Side-chain swaps in a nanobody against a plasmid stabilization system protein

The target was a plasmid stabilization system protein from Verrucomicrobiota, possibly a single domain of it. Its site combined a stretch of strand with a helical surface where hydrophobic and charged side chains lay together.

Target sequence: MIRELLRSDYFAADFEIAYAWYWRTAGESIARRYLEAVIRSVESLQRIPGQGRPRYFSHPELADIRSWRVAPPFDAHLVFYRCSENAVLLFRLLHGRRNLPSRLLEPPSAD

Starting nanobody (VHH) sequence: QVQLQESGGGLVQAGGSLRLSCTTSGFESFPVISSWFRQAPGEEREFVGAILDVVGLTDYADSVKGRFTISRDNAKNTFYLQMNSLKTEDTAVYYCARTKGGLRRERAPVWGQGTQVTVSS

Predicted complex (target, then binder):
Amino acid sequence: MIRELLRSDYFAADFEIAYAWYWRTAGESIARRYLEAVIRSVESLQRIPGQGRPRYFSHPELADIRSWRVAPPFDAHLVFYRCSENAVLLFRLLHGRRNLPSRLLEPPSAD
Amino acid sequence: QVQLQESGGGLVQAGGSLRLSCTTSGFESFPVISSWFRQAPGEEREFVGAILDVVGLTDYADSVKGRFTISRDNAKNTFYLQMNSLKTEDTAVYYCARTKGGLRRERAPVWGQGTQVTVSS
């Protein structure tokens, strides 16, 4: 069963910040590969939403969140999402693991 | 799901300027990039330029660098192609797109009907 795929404005901004970073630092080819990896990872979640790791943060706004690694070699980036009977909702796309509860709640920032 | 409508094409003399508009409606679930392509008769559709919606990173085909500028007005769900110093070889049907394949590449695109730009000598 394939659920409807939704995304937050924060997810879209997170993606663009990472994409632009790869473009500026490594060039078009690497940035394109990152975009393709994100798309593949998100399409996999749409097909199999339960495959991501459940996350158990204490903050109430972070209840029922799951994480899923972007496809290699970009697996330091995590997709944070929720799923229901009818939908997968993409919330954030973050690099690294430190201080995740705070970073999940903060607006996207290029610097 | 996403609908795109180009406007602003027409006839212009070489050296002149035009601004094309692309109004978008609907929703994209996947990361997408706002882009312009063009197609002259008998040729393959070619990349003109693209812009990211939030961070504003742009890229342009070499043939238009310094002459064309892409911009976006998110409040109006519209992005633009400002074409200056037009040449006869810029004559083409111009298409806007919301693409998945990176700034220079198409993947699973939705195309509009296009808008004709004709540059006379």
């Amino acid at each position: 069963m394939i659920r409807e795929l939704l995304r937050s404005d924060y997810f879209a901004a997170d993606f663009e910040i990472a994409y632009a970073w790869y473009w500026r630092t490594a060039g078009e080819s690497i940035a394109r590969r990152y975009l393709e990896a994100v798309i593949r990872s998100v399409e996999s979640l749409q097909r199999i939403p339960g495959q991501g790791r459940p996350r158990y943060f204490s903050h109430p706004e972070l209840a029922d969140i799951r994480s899923w690694r972007v496809a290699p070699p970009f697996d330091a980036h995590l997709v944070f999402y929720r799923c229901s009977e009818n939908a997968v909702l993409l919330f954030r796309l973050l690099h690294g693991r430190r201080n995740l509860p705070s970073r999940l709640l903060e607006p996207p920032s290029a610097d | 799901q996403v609908q795109l409508q180009e406007s602003g094409g027409g006839l212009v003399q070489a050296g002149g300027s035009l601004r094309l508009s692309c109004t978008t409606s609907g929703f994209e679930s996947f990361p997408v990039i706002s882009s312009w392509f063009r197609q002259a008769p008998g040729e393959e559709r070619e990349f003109v330029g693209a812009i990211l919606d939030v961070v504003g990173l742009t890229d342009y085909a070499d043939s238009v660098k310094g002459r064309f500028t892409i911009s976006r007005d998110n409040a109006k769900n519209t992005f633009y192609l400002q074409m200056n110093s037009l040449k006869t070889e810029d004559t083409a049907v111009y298409y806007c797109a919301r693409t998945k394949g990176g700034l220079r590449r198409e993947r699973a695109p939705v195309w509009g009907q296009g808008t004709q730009v004709t540059v006379s000598s």

Residues are numbered sequentially along each chain, without an antibody numbering scheme. Every structure here was predicted, and every binding outcome was computed from those structures rather than measured.

In the starting model, the binder's first loop, CDR1, reached from the target's strand residues Leu5 to Arg7 across to helical residues such as Phe15 and Val42. CDR2 followed the target helix from Ala13 to Trp23, and CDR3 met the target's Tyr19, Trp23, Arg32, Ile39 and Glu43. Each step was made on the best design so far, called the working design, and compared with it.

The first step paired F27E and E28V in CDR1. Phe27 had rested on the target's Leu6 and Arg7, while the binder's Glu28 grazed Arg7. With these swaps, predicted binding ended up far worse, and both were dropped. No reliable pose emerged. Losing an aromatic ring against the strand may have mattered, but the two swaps could not be judged separately.

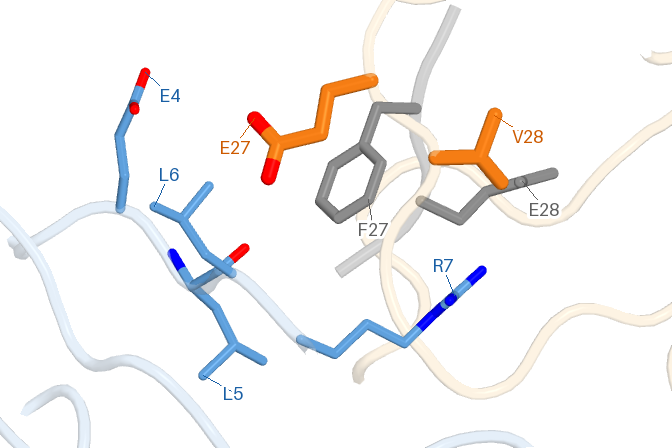
F27E and E28V beside target Leu5, Leu6 and Arg7, with old side chains gray, new ones orange and target residues blue. Throughout, dashed lines are the polar contacts of just the one model drawn; the discussion ignores those that don't recur across predictions.

Next came G101M and A108L in CDR3. Gly101 had brushed the target's Arg32 and Leu35, and Ala108 had no consistent partner. This variant was expected to bind far less avidly than the working design and was set aside. It could not be placed with confidence, perhaps because the added bulk disturbed the loop's fit.

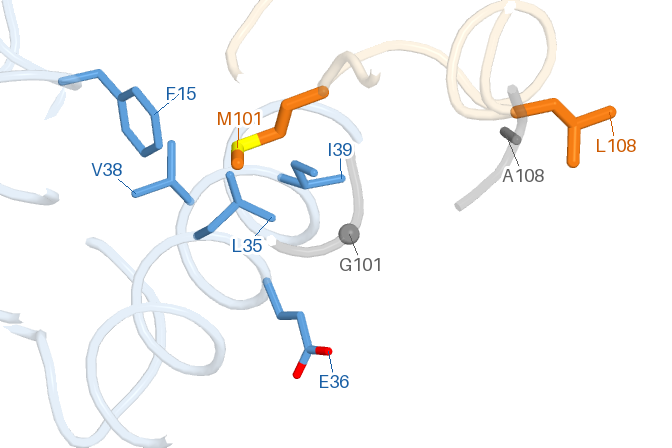
G101M and A108L, overlaid on the earlier pose, near target Leu35, Glu36 and Ile39.

Consider P31Q in CDR1 with V55K in CDR2. Pro31 had sat against the target's Phe11 and Phe15. Val55 had touched target Glu16 and Ile17, with a backbone hydrogen bond to Glu16. The pair badly hurt modelled binding and was discarded. The pose was uncertain, but a flexible, polar glutamine plausibly made a poor substitute for proline among aromatic rings. Lysine may also have contributed.

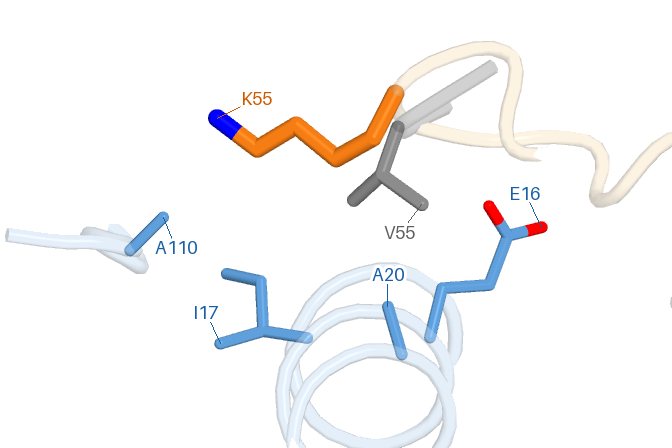
V55K, overlaid on the earlier pose, near target Glu16, Ile17 and Ala20.

V55N was then combined with R107Y. Val55 had lain against target Glu16 and Ile17, while Arg107 in CDR3 formed a salt bridge with target Glu43. After these swaps, the binder showed a large loss in predicted affinity, and neither was kept. Its position on the target was unresolved. Removing the charge pair, replacing valine's nonpolar surface, or both could have been responsible.

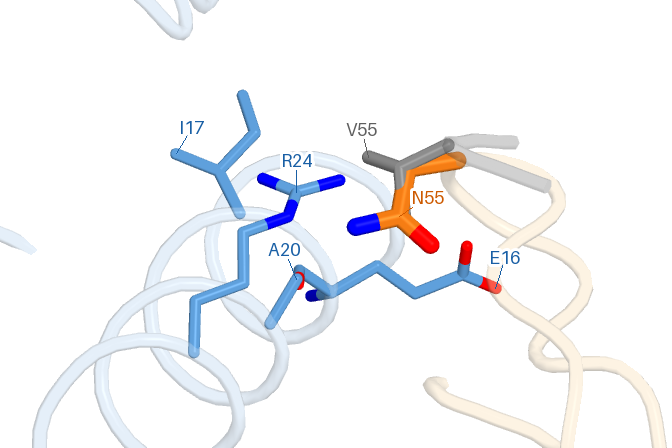
V55N, overlaid on the earlier pose, near target Glu16, Ile17, Ala20 and Arg24.

The following step introduced P31L and G102L. Pro31 had contacted target Phe11 and Phe15, and Gly102 in CDR3 had just reached target Tyr19 and Leu35. As for this pair, the binder ended up far worse in computed binding, so the working design stood. There was no dependable pose. Proline restricts a backbone and glycine frees it, so either leucine could have reshaped its loop as well as crowding the target.

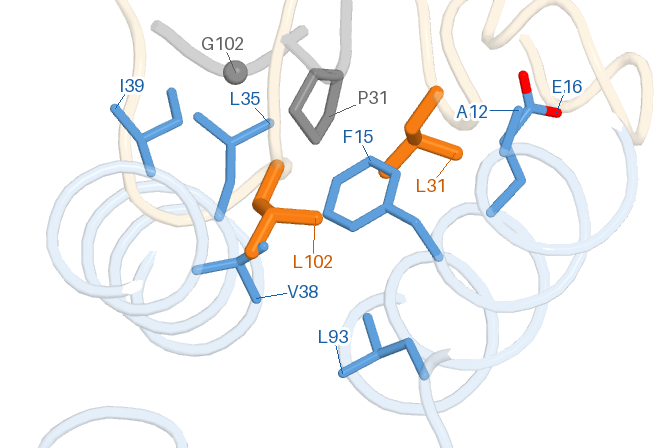
P31L and G102L, overlaid on the earlier pose, near target Phe15, Leu35, Val38 and Ile39.

L103M and R105Q both changed CDR3. Leu103 had leaned on the target's Tyr19 and Trp23, with a backbone hydrogen bond to Tyr19. Arg105 had lain against the target's Arg32, another positive residue. The variant was predicted to bind more avidly than the working design and replaced it. Met103 retained leucine's contacts, and Gln105 still lay against Arg32. Relief of charge repulsion was a likely reason, although methionine's flexible fit against the aromatic rings could have shared the credit.

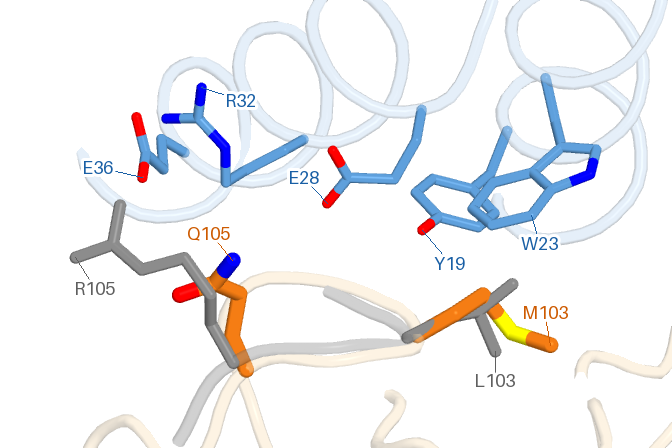
L103M and R105Q beside target Tyr19, Trp23, Glu28 and Arg32.

Now take F27I and F30I in CDR1. In the updated model, Phe27 had rested on target Leu6, and Phe30 on target Ile39 and Val42. Together the swaps helped predicted binding, and both were carried forward. Ile27 only grazed target Arg7, and Ile30 lightly met Leu5, Ile39 and Val42, but the binder's Pro31 gained contact with target Val38. The smaller side chains may have let the loop settle more closely around its proline.

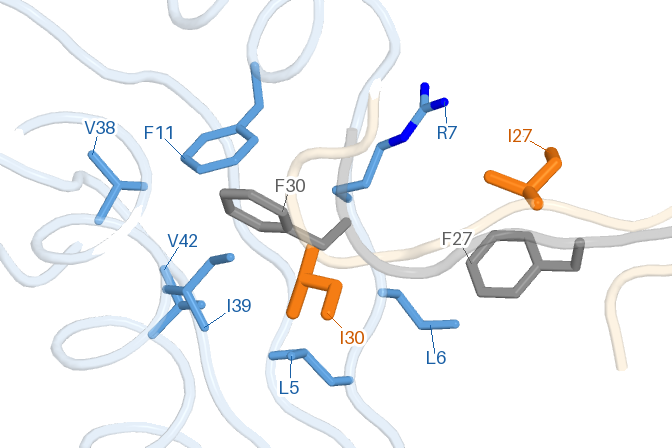
F30I and F27I beside target Leu5, Leu6, Arg7, Ile39 and Val42.

V54I was a single swap in CDR2. Val54 had touched the target's Ala13 and Glu16, hydrogen bonding to the latter through its backbone. After V54I, the binder showed a gain in computed affinity and became the working design. Ile54 preserved those interactions and also reached target Ala12. Alanines leave shallow spaces on a helix surface, and isoleucine's extra carbon probably filled one.

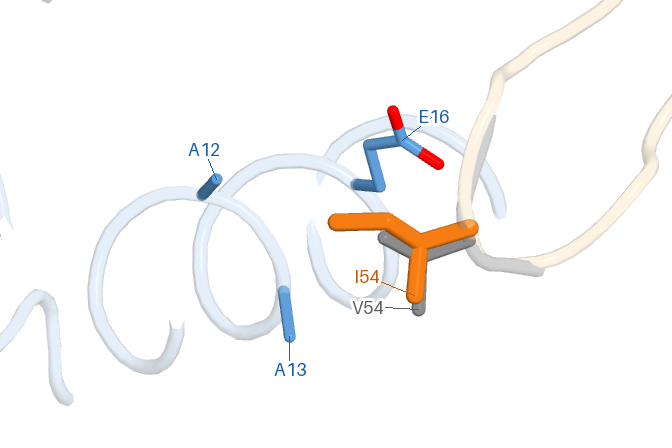
V54I beside target Ala12, Ala13 and Glu16.

P31N and L57P followed. Pro31 had by then nestled among target Phe15, Val38 and Ile39, while Leu57 in CDR2 covered target Ala20 and Trp23. With this combination, modelled binding ended up far worse, and it was dropped. No trustworthy pose was found. Asparagine may have been too polar for that patch, and the new proline, lacking a backbone amide hydrogen, may have distorted CDR2.

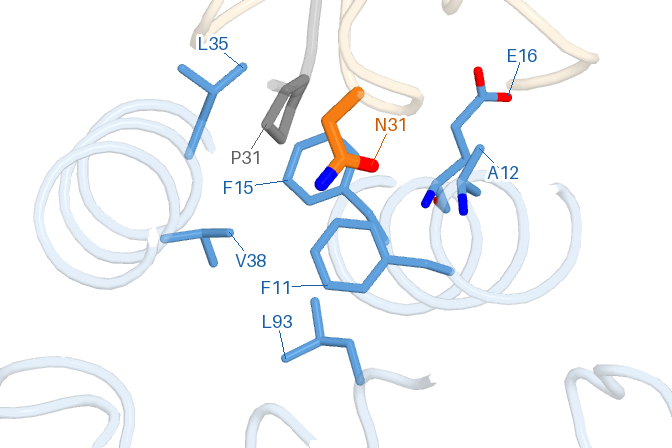
P31N, overlaid on the earlier pose, near target Phe11, Phe15 and Val38.

Another step joined I54W to L57M. Ile54 had fitted against the target's Ala12, Ala13 and Glu16, and Leu57 against Ala20 and Trp23. The variant was expected to bind much less avidly than the working design and was not retained. Its placement was uncertain. Tryptophan could have been too large for a spot that accommodated valine and isoleucine, though the methionine could not be ruled out.

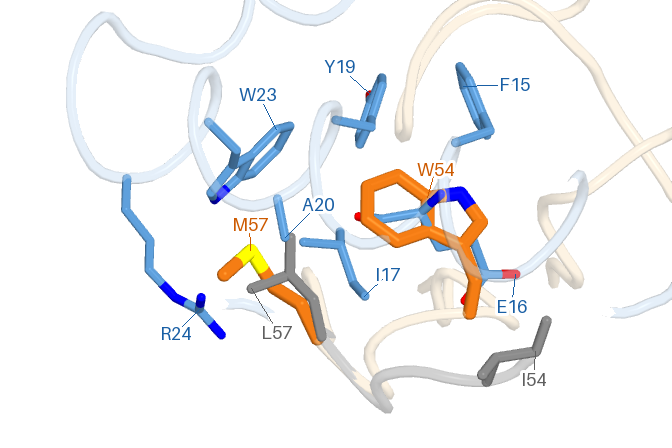
I54W and L57M, overlaid on the earlier pose, near target Glu16, Ala20 and Trp23.

Turn to L57M paired with G101L. Leu57 had covered target Ala20 and Trp23, while Gly101 skimmed target Arg32, Leu35 and Glu36. These swaps severely hurt predicted binding and were left behind. Met57 kept the same partners, Leu101 met target Ile39, and the binder's Leu52 gained target Ala20. In CDR1, however, Ser29 lost target Leu6, and Pro31 lost target Val38 and Ile39. Leu101 may have displaced CDR1, which would fit the earlier result with methionine at 101, although neither was tested alone.

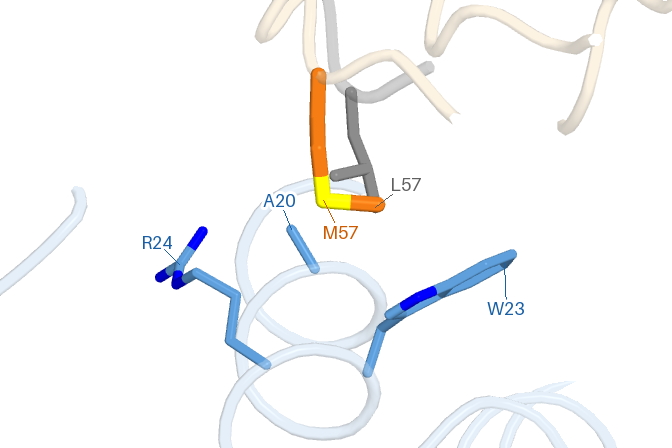
L57M beside target Ala20, Trp23 and Arg24.

I27E in CDR1 was tried with L52I in CDR2. Ile27 had made glancing contact with target Arg7, and Leu52 had pressed against target Glu16 and Tyr19. Afterward, the binder showed a large loss in modelled affinity, and the working design stayed. The variant adopted a different pose, with Glu27 brushing target Ile2 and Ile52 against target Leu35 and Ile39. Either the new charge or isoleucine's branching close to the backbone might have unsettled the original fit.

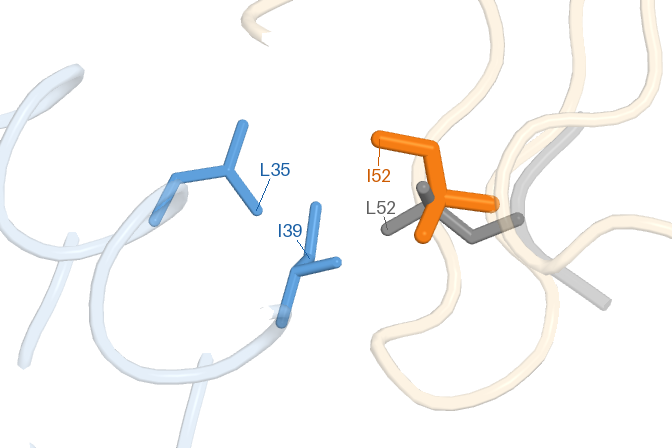
L52I near target Leu35 and Ile39, with the old binder overlaid on the new pose.

L52R changed that same leucine, the partner of target Glu16 and Tyr19, on its own. As for L52R, the binder ended up with far worse predicted binding, and the swap was rejected. It yielded no reliable pose. Although arginine might seem a natural partner for glutamate, this position probably needed a compact, nonpolar shape against the helix.

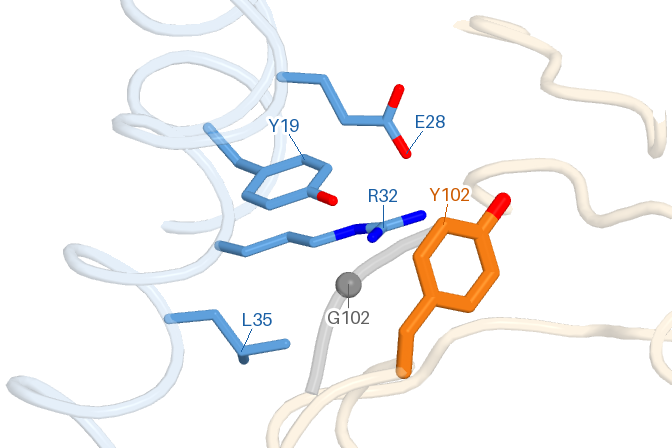
L52R beside target Phe15, Glu16, Tyr19 and Ala20.

D59M altered the end of CDR2, where Asp59 had lain against the target's Trp23. The D59M variant was predicted to bind far less avidly than the working design and was discarded. It could not be positioned confidently. The contacts did not explain this result, since methionine usually sits comfortably against tryptophan.

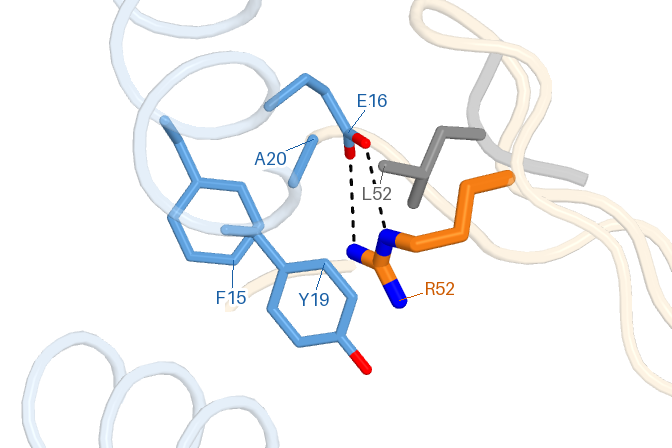
D59M, overlaid on the earlier pose, beside target Trp23.

Before moving on from this working design, consider E28K with G102Y, which had been tried just ahead of L52R. The binder's Glu28 had made a backbone hydrogen bond to target Arg7, and Gly102 had skimmed target Tyr19, Arg32 and Leu35. The pair greatly hurt computed binding and was dropped. With no dependable pose, both a positive charge near Arg7 and a bulky ring in place of glycine remained plausible causes.

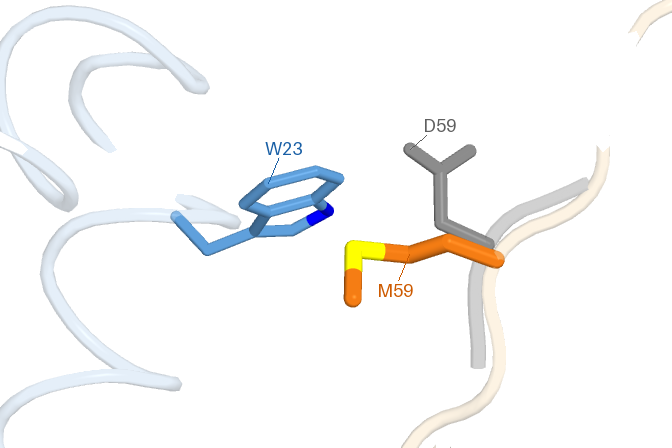
G102Y beside target Tyr19, Glu28, Arg32 and Leu35.

G102L was then made by itself, replacing the glycine that lightly touched target Tyr19, Arg32 and Leu35. After G102L, the binder showed a steep loss in predicted affinity, so glycine stayed. No clear pose emerged. The position likely lacked room for a large side chain or needed glycine's backbone freedom, and either would fit both earlier pairs that changed it.

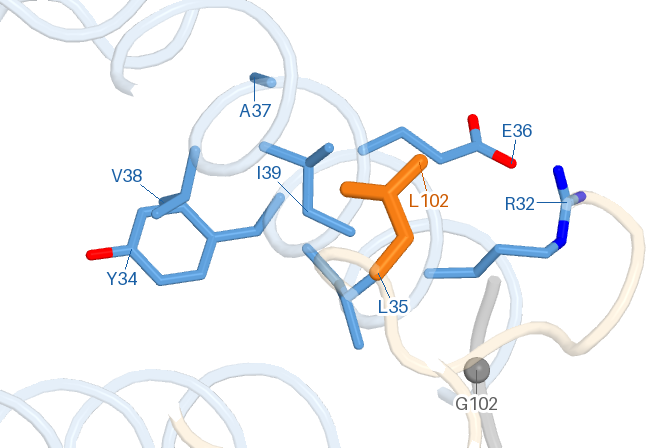
G102L, overlaid on the earlier pose, near target Arg32, Leu35, Glu36 and Ile39.

P109A changed a CDR3 proline that had no lasting contact with the target. With this swap, the binder ended up better in modelled binding, and it was kept. Ala109 had no steady partner either, but the binder's Ile30 settled onto target Ile39 while its Lys100 lost that contact. The benefit was presumably indirect, perhaps a small shift in how CDR3 sat beside CDR1.

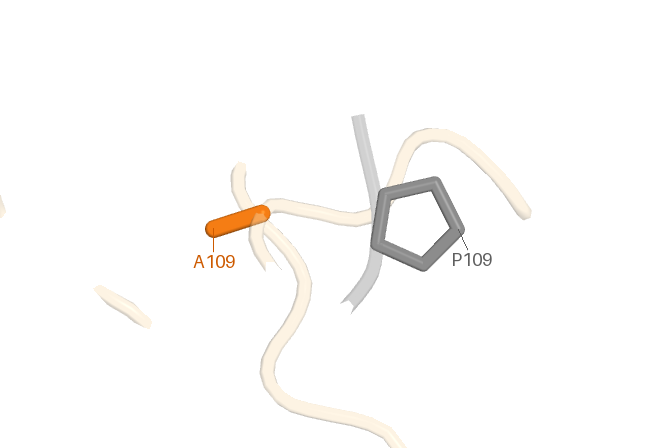
P109A, with no target residue near enough to be drawn.

Consider V55H. Val55 had touched target Glu16 and Ile17 and made a backbone hydrogen bond to Glu16. The swap left predicted binding about unchanged, so valine remained. His55 preserved both interactions with Glu16 and traded Ile17 for Ala20. The position may have relied mainly on its backbone, in which case the earlier losses with lysine and asparagine could have come from their accompanying swaps.

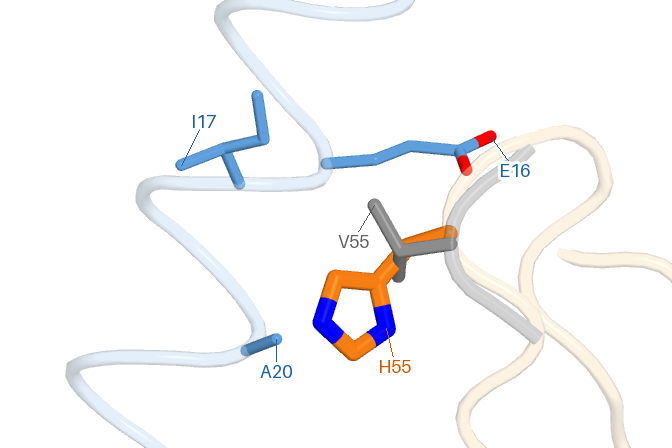
V55H beside target Glu16, Ile17 and Ala20.

The best design overall carried F27I, F30I, V54I, L103M, R105Q and P109A. It was predicted to bind far better than the start, with a confidently modelled interface.

Final sequence: QVQLQESGGGLVQAGGSLRLSCTTSGIESIPVISSWFRQAPGEEREFVGAILDIVGLTDYADSVKGRFTISRDNAKNTFYLQMNSLKTEDTAVYYCARTKGGMRQERAAVWGQGTQVTVSS

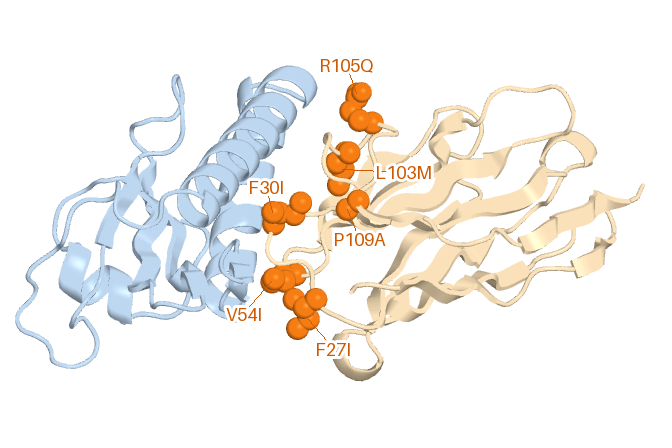
The whole final complex, with the target pale blue, the binder pale orange and side chains that differ from the start as orange spheres.

The predictions favored moderately sized nonpolar side chains across the target's helices. In CDR1, that meant Ile30 on target Ile39, Pro31 among Phe15, Val38 and Ile39, and Ile33 on Tyr19 and Leu35. In CDR2, it meant Leu52 on target Glu16 and Tyr19, Ile54 on Ala12 and Ala13, and Leu57 on Ala20 and Trp23. From CDR3, Met103 covered target Tyr19 and Trp23.

The favored polar contacts were hydrogen bonds, from the backbone of binder positions 53 to 55 to target Glu16, from the Met103 backbone to target Tyr19, and from binder Glu28 and Ser29 to the target's strand. Neutral Gln105 suited the space beside target Arg32 and hydrogen bonded to target Glu28.

The predictions argued most directly against bulk at binder position 102, arginine at 52 and methionine in place of Asp59. On evidence from paired swaps only, they also discouraged replacing Pro31 or Leu57, enlarging Gly101, and putting glutamate at 27 or tryptophan at 54. Overall, they favored modest changes in size and charge that kept Pro31 and the CDR3 glycines in place.